The starting design is a 66-residue minibinder that lays its N-terminal loop along the target, an IrrE N-terminal-like domain-containing protein from Gammaproteobacteria, and rests two helices against it.

Target sequence: MNTVEPSVTRCEELGLSALRALYEPLGLQVVEVAAGENIPGSYWGECEAGLIGNRLYLRGDTPVHSALHEGCHWLCADQGRRAQLHTDAGGDDIEENAVCYLQCLLAERIAGYSRARCFADMDAWGYHFMLGSAQAWFGQDAEDAIARLRQIAPQFLD

Starting sequence: PRHRYIYMPDTVEEIEEYFASKARRLEEEYEESGGEMTVEEFIERLEKIIEMFIRALKVFEEYKAQ

Backbone model:
């Protein structure tokens, strides 16, 4: 019996070109994975984005929030760390709050998407913020995330 | 199994410490402000922290009731 995924925005709804337009000018290559194929580097779930080195692997059913989250891990890493990045459930939670904040910022830069849709998708997916929603966290409880993001990727705050 | 990013603390005590830490940081900021932060501003910001704490407790209770 297949696990039913939450109803969230998928990359195929926007087209992968929307994700390429965000990421490729920044140096992150978007690689399309055909329907039915395993996503390289996708550790947590069958449809979640995979990150290996400077390549972000996306399939049509990949949630946009997942493509943002994993790509934002790449954006928050320095050059040396990027070459060694892998999506890994057990190994690397550093900078998670800054990554979550950045994904909400960049959601506005994706054609057909928005920060409001990203908040809804994060809640539906089960991020489970303590104030009850991603929107409340982003607006009221993100000062530490912003401080960390200013240290590691300040270009996105200015 | 799906990957989920969970920011919900495991216990009420963790929520208490999270907001107590915010309140302590605010008190330090007020003391170090040299008068730039008025008492009124301090009280308003402390009331906001208390409001967030109460909201977090309500959300936590709803989450644990699932």
């Amino acid at each position: 019996m297949n696990t039913v995924e939450p109803s969230v925005t998928r990359c195929e709804e926007l087209g992968l070109s929307a994700l390429r337009a965000l990421y490729e000018p920044l140096g992150l290559q978007v690689v399309e994975v055909a329907a039915g194929e395993n996503i390289p580097g996708s550790y947590w779930g069958e449809c979640e984005a995979g990150l290996i080195g400077n390549r972000l692997y996306l399939r049509g059913d990949t949630p946009v929030h997942s493509a943002l989250h994993e790509g934002c891990h790449w954006l928050c890493a320095d050059q040396g760390r990027r070459a060694q990045l892998h999506t890994d459930a057990g190994g690397d939670d550093i900078e998670e709050n800054a990554v979550c904040y950045l994904q909400c910022l960049l959601a506005e830069r994706i054609a057909g998407y928005s920060r409001a849709r990203c908040f809804a998708d994060m809640d539906a997916w089960g991020y489970h913020f303590m104030l009850g929603s991603a929107q409340a966290w982003f607006g009221q409880d993100a000062e530490d995330a912003i401080a960390r993001l200013r240290q590691i990727a300040p270009q996105f705050l200015d | 199994p799906r990957h989920r990013y969970i920011y919900m603390p495991d216990t009420v005590e963790e929520i208490e410490e999270y907001f107590a830490s915010k309140a302590r940081r605010l008190e330090e900021e007020y003391e170090e402000s040299g008068g730039e932060m008025t008492v009124e501003e301090f009280i308003e910001r402390l009331e906001k922290i208390i409001e967030m704490f109460i909201r977090a407790l309500k959300v936590f209770e709803e989450y644990k009731a699932q």

The binder's Y7 and M8 pair backbones with target Y127 and H128. Its helices gather around target M130 and L131, and its K22 forms salt bridges with target D141 and E143. All structures and binding changes here are computed, and none is confirmed by experiment. Below, residues belong to the binder unless assigned to the target.

The first step, Y7->F + I54->E, improves predicted affinity over the starting design. F7 keeps its contacts with target C100 and F129, adds target E96 and N97, and moves its backbone bond to target H128. Position 54 makes no lasting contact in either form, so losing the hydroxyl at 7 is the likelier cause, perhaps by letting the ring settle more closely. This variant becomes the parent, the design on which further replacements are made.

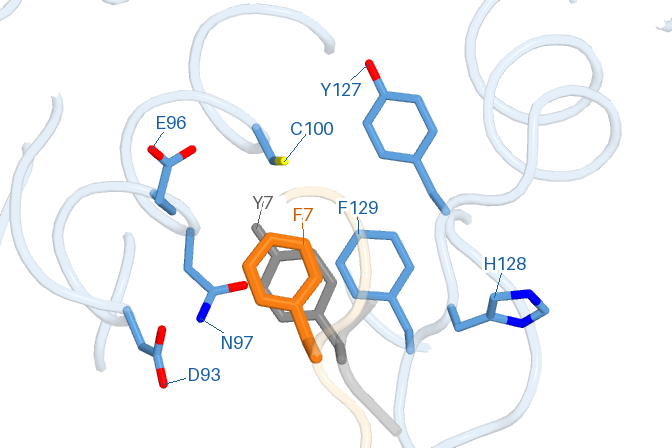
Y7->F beside target E96, N97, C100 and F129, with the old side chain gray, the new one orange and target residues blue. Throughout, dashed lines are the polar contacts of just the one model drawn; the description keeps to bonds found in a majority of the models.

With R2->P + I6->P + Y18->H + R55->I, the modelled complex seems about as tightly bound as the parent's. H18 preserves the hydrogen bond to target D141, and I55 still lies against target L131. Several contacts with target H128 disappear, possibly because P6 constrains the loop, and the contacts do not explain why this costs so little. The parent is kept.

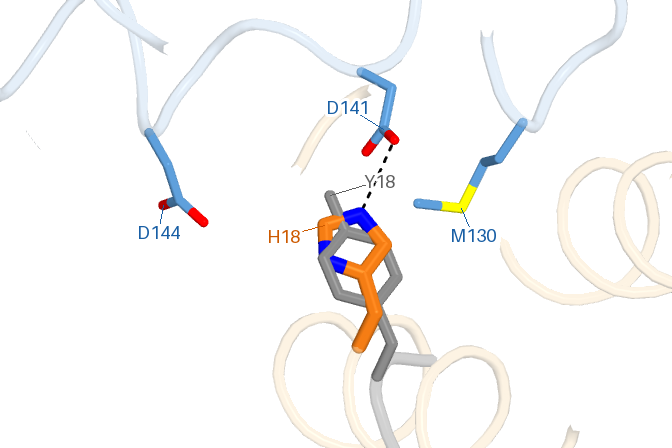
Y18->H beside target M130, D141 and D144.

The H3->M + R4->L + F7->L variant's computed affinity sinks below the parent's. L4 cannot form arginine's salt bridge with target E70, and the smaller L7 no longer reaches target E96, N97 or C100. Either loss could outweigh the contacts R2 gains, and the variant is dropped.

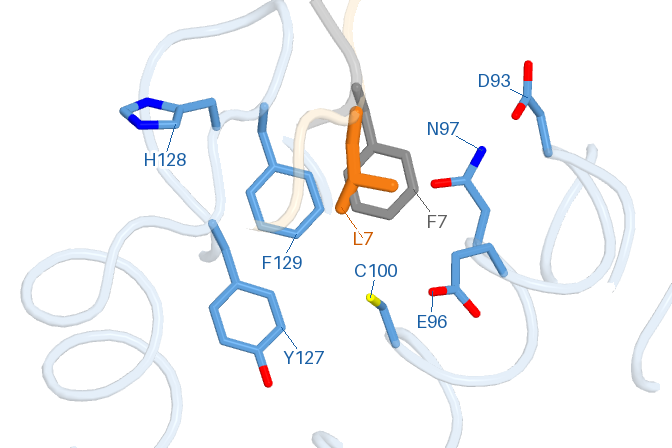
F7->L beside target E96, N97, C100 and F129.

Our model suggests that Y5->V + F7->S hinders recognition of the target. Both short side chains only graze a surface that the rings covered, and both positions lose their backbone bonds to target H128. Side-chain packing may therefore help hold the loop's backbone in place.

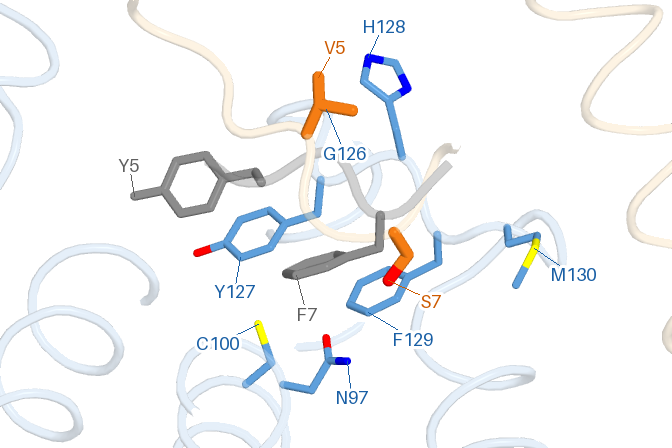
Y5->V + F7->S beside target C100, Y127, H128 and F129.

Once H3->F + Y5->N + A56->M is made, the predicted interaction is severely undermined. The binder shifts, F3 leaves target W44, and N5 gives up tyrosine's packing against target H69, W125 and Y127. M56 adds contact with target L131, although its bulk may also displace the helix.

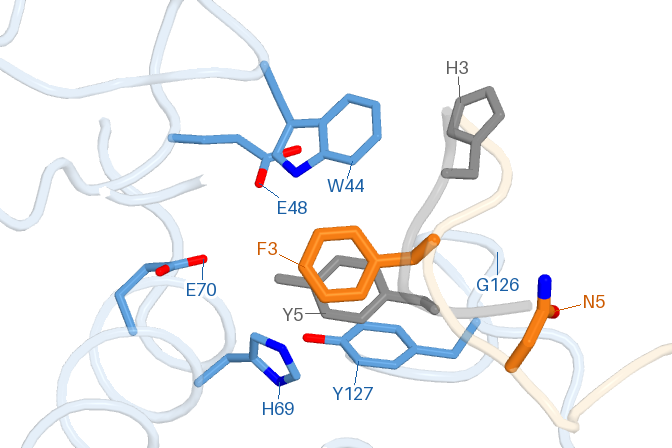
Y5->N + H3->F near target W44, H69 and Y127, with the old binder superimposed on the new pose.

For F7->W + K22->T + Y63->E, predicted affinity is greatly diminished versus the parent. In an altered pose, W7 lies on target M130 instead of occupying phenylalanine's site. T22 loses the salt bridges to target D141 and E143, and E63 leaves target H128, so the damage may be spread across the interface.

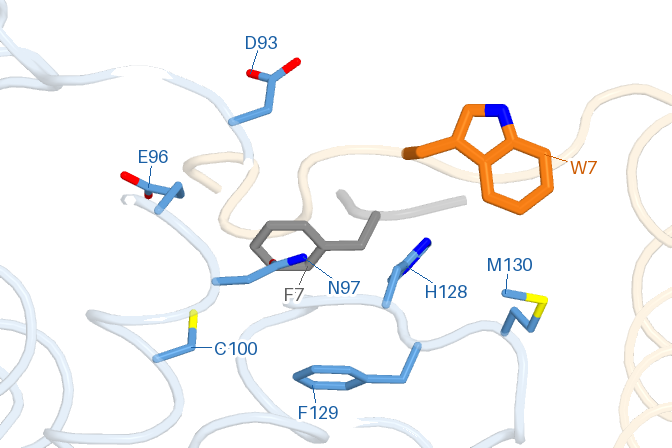
F7->W beside target C100, F129 and M130.

With F7->Y + A56->I, the modelled complex seems far more loosely bound, and the binder cannot be placed reliably. Since the starting design accommodates Y7, suspicion falls on I56, whose branched side chain may crowd target M130 where alanine fits.

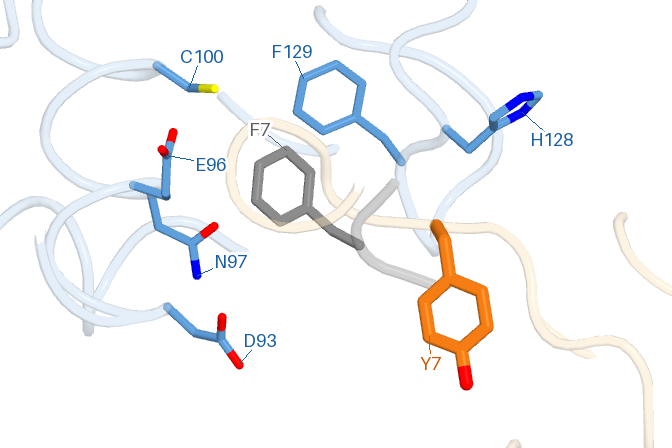
F7->Y beside target E96, N97, C100 and F129.

The F19->Y + R25->D + A56->S + Y63->W variant's affinity is expected to fall far below the parent's. Y19, S56 and W63 keep their partners, and serine even adds a hydrogen bond to the backbone of target M130. D25, however, loses the salt bridge to target D144 and brings negative charge toward an acidic patch, a plausible source of the loss.

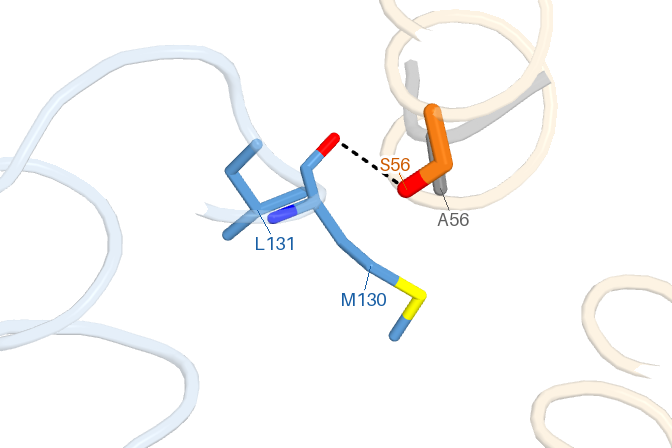
A56->S beside target M130 and L131.

Our model suggests that I6->Y + F7->W + Y18->L strongly hinders recognition. Y6 loses target H128, W7 retains only target F129, and L18 cannot hydrogen-bond to target D141. Tryptophan again fails to reproduce phenylalanine's contacts, which suggests that it is too large for the site.

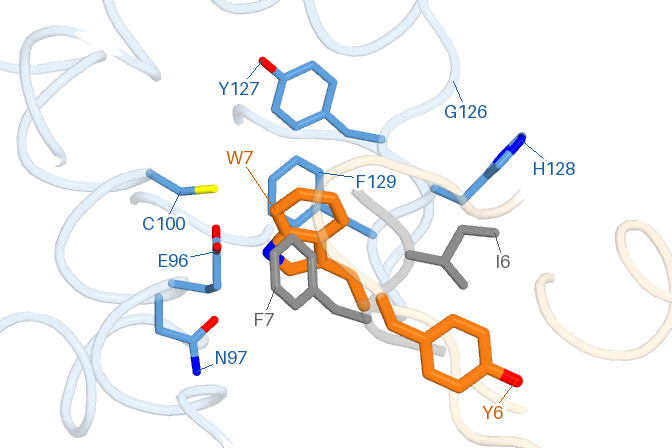
F7->W + I6->Y beside target C100, Y127, H128 and F129.

Once I6->T + M52->R + A56->D + Y63->Q is made, the computed interaction is much weaker, and no dependable pose emerges. In the parent, these positions cover target H128, M130 and L131. Burying charge against methionine and leucine is probably costly, but no single replacement can be blamed.

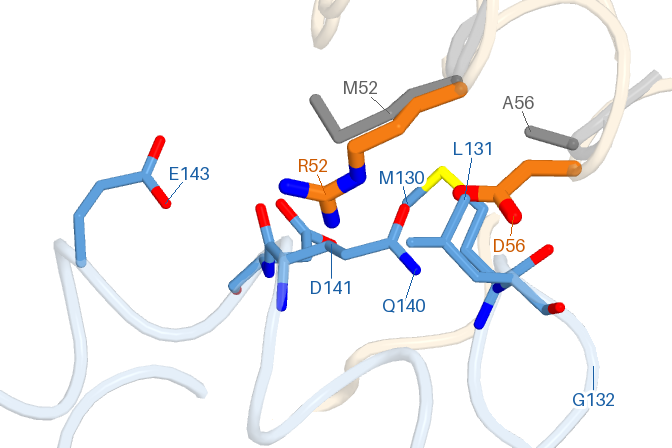
M52->R + A56->D near target M130, L131 and Q140, with the variant superimposed on the parent's pose.

R2->V + Y5->F + Y63->S leaves predicted affinity sharply diminished versus the parent. F5 lacks the hydroxyl that can hydrogen-bond to target E48 and keeps none of tyrosine's contacts, while the short S63 no longer reaches target H128. The binder moves, and F7 parts from target E96, N97 and C100, which suggests that one or both tyrosines help hold it in position.

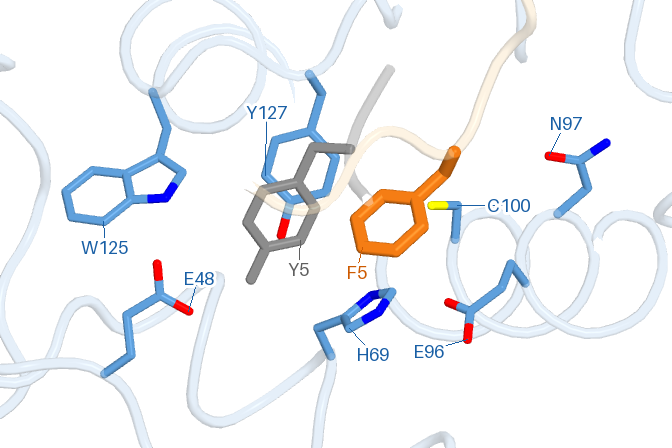
Y5->F beside target E48, H69, W125 and Y127.

With K22->M + K48->H + R55->P, the modelled complex seems far more loosely bound. The binder's placement is uncertain, so only the old contacts offer clues. M22 cannot replace lysine's salt bridges to target D141 and E143, and P55 probably distorts the second helix where it meets target L131.

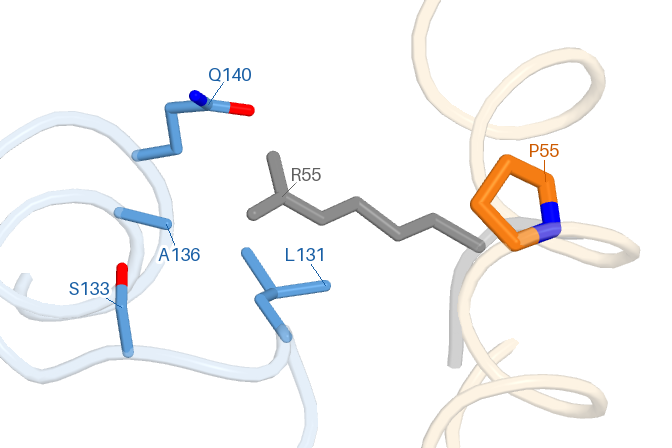
R55->P near target L131, A136 and Q140, with the variant superimposed on the parent's pose.

The Y18->G + A56->I variant's computed affinity sinks far below the parent's, and it lacks a trustworthy pose. Glycine removes the side chain spanning target M130 and D141 and may destabilize the first helix, while I56 may crowd that same methionine. The parent is still the design from the first step.

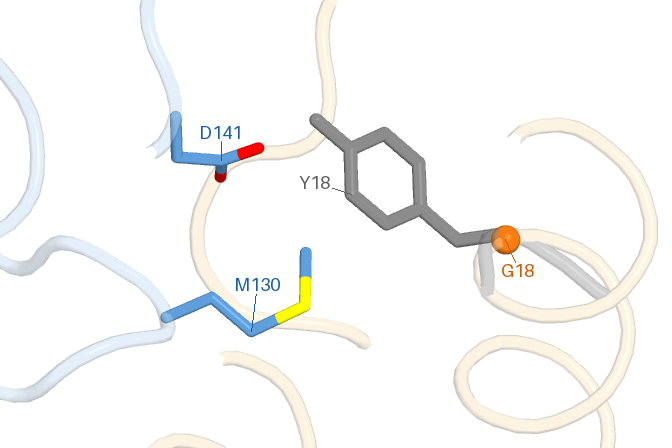
Y18->G near target M130 and D141, with the variant superimposed on the parent's pose.

Our model suggests that R2->P + I15->V + R55->I + V59->N enhances recognition of the target. P2 meets target Y43 and W44, where arginine had no steady partner, and V15 settles against target M130. I55 stays on target L131 but loses arginine's hydrogen bond, while N59 trades valine's packing for hydrogen bonds to the backbone of target M130 and L131. P2 and I55 brought no net gain in different company earlier, so V15 or N59 may matter, though neither is isolated. All four are carried forward.

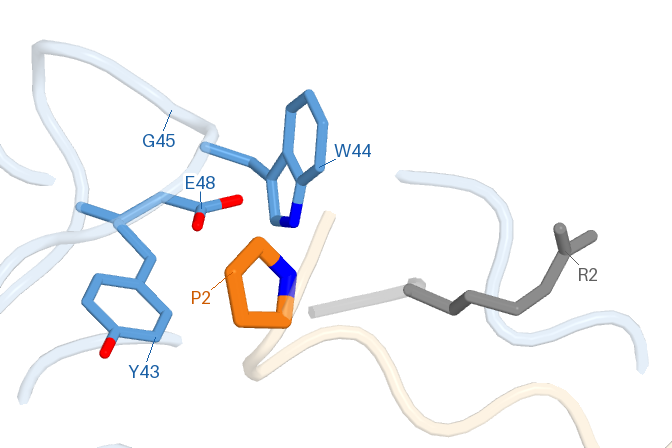
R2->P near target Y43 and W44, with the old binder superimposed on the new pose.

Once F19->I + I55->M + N59->G is made in this new parent, the predicted interaction is greatly undermined. M55 still touches target L131, but I19 loses target M130, and G59 forfeits asparagine's hydrogen bonds. Glycine may also loosen the helix. The parent stands.

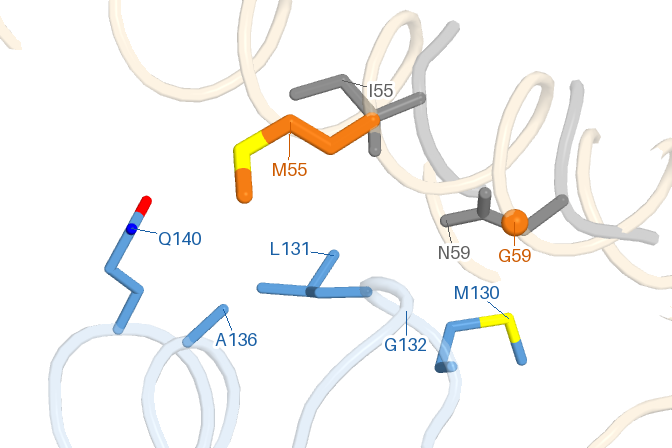
I55->M + N59->G beside target M130, L131 and G132.

For Y5->L + Y18->H + M52->Q, predicted affinity is improved over the parent. L5 keeps contact with target E96 and adds target Y127, and H18 takes over tyrosine's contacts. Q52 remains on target L131 while its amide bonds to the backbone of target Q140, which K22 now also engages. These gains apparently outweigh the loss of F19's packing and of N59's bond to target L131.

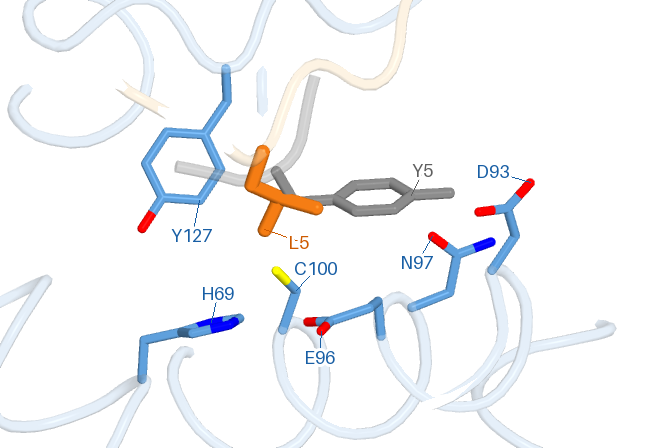
Y5->L beside target H69, E96 and Y127.

This variant is the best overall and is predicted to bind far better than the starting design. It carries R2->P + Y5->L + Y7->F + I15->V + Y18->H + M52->Q + I54->E + R55->I + V59->N.

Final sequence: PPHRLIFMPDTVEEVEEHFASKARRLEEEYEESGGEMTVEEFIERLEKIIEQFEIALKNFEEYKAQ

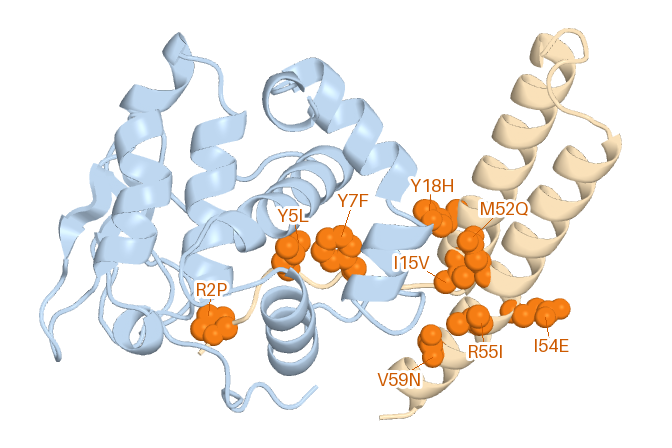
The whole final complex, with the target pale blue, the binder pale orange and side chains that differ from the start as orange spheres.

The predictions favor a binder whose loop pairs backbones with target Y127 and H128, with phenylalanine at 7, leucine or tyrosine at 5, and R4 facing target E70 and E96. They favor enclosing target M130 and L131 with nonpolar side chains such as M8, P9, V15, I55 and a small A56. Around this patch they favor hydrogen-bond donors, namely histidine or tyrosine at 18, Q52 and N59, with Y63 against target H128. Positive K22 and R25 complement the acidic target residues D141, E143 and D144.

Because the replacements come in groups, each individual preference is an inference. With that limit, the predictions argue against shrinking or enlarging F7, growing A56, replacing Y63, removing the positive charges that form salt bridges, or placing glycine or proline in the helices' binding faces.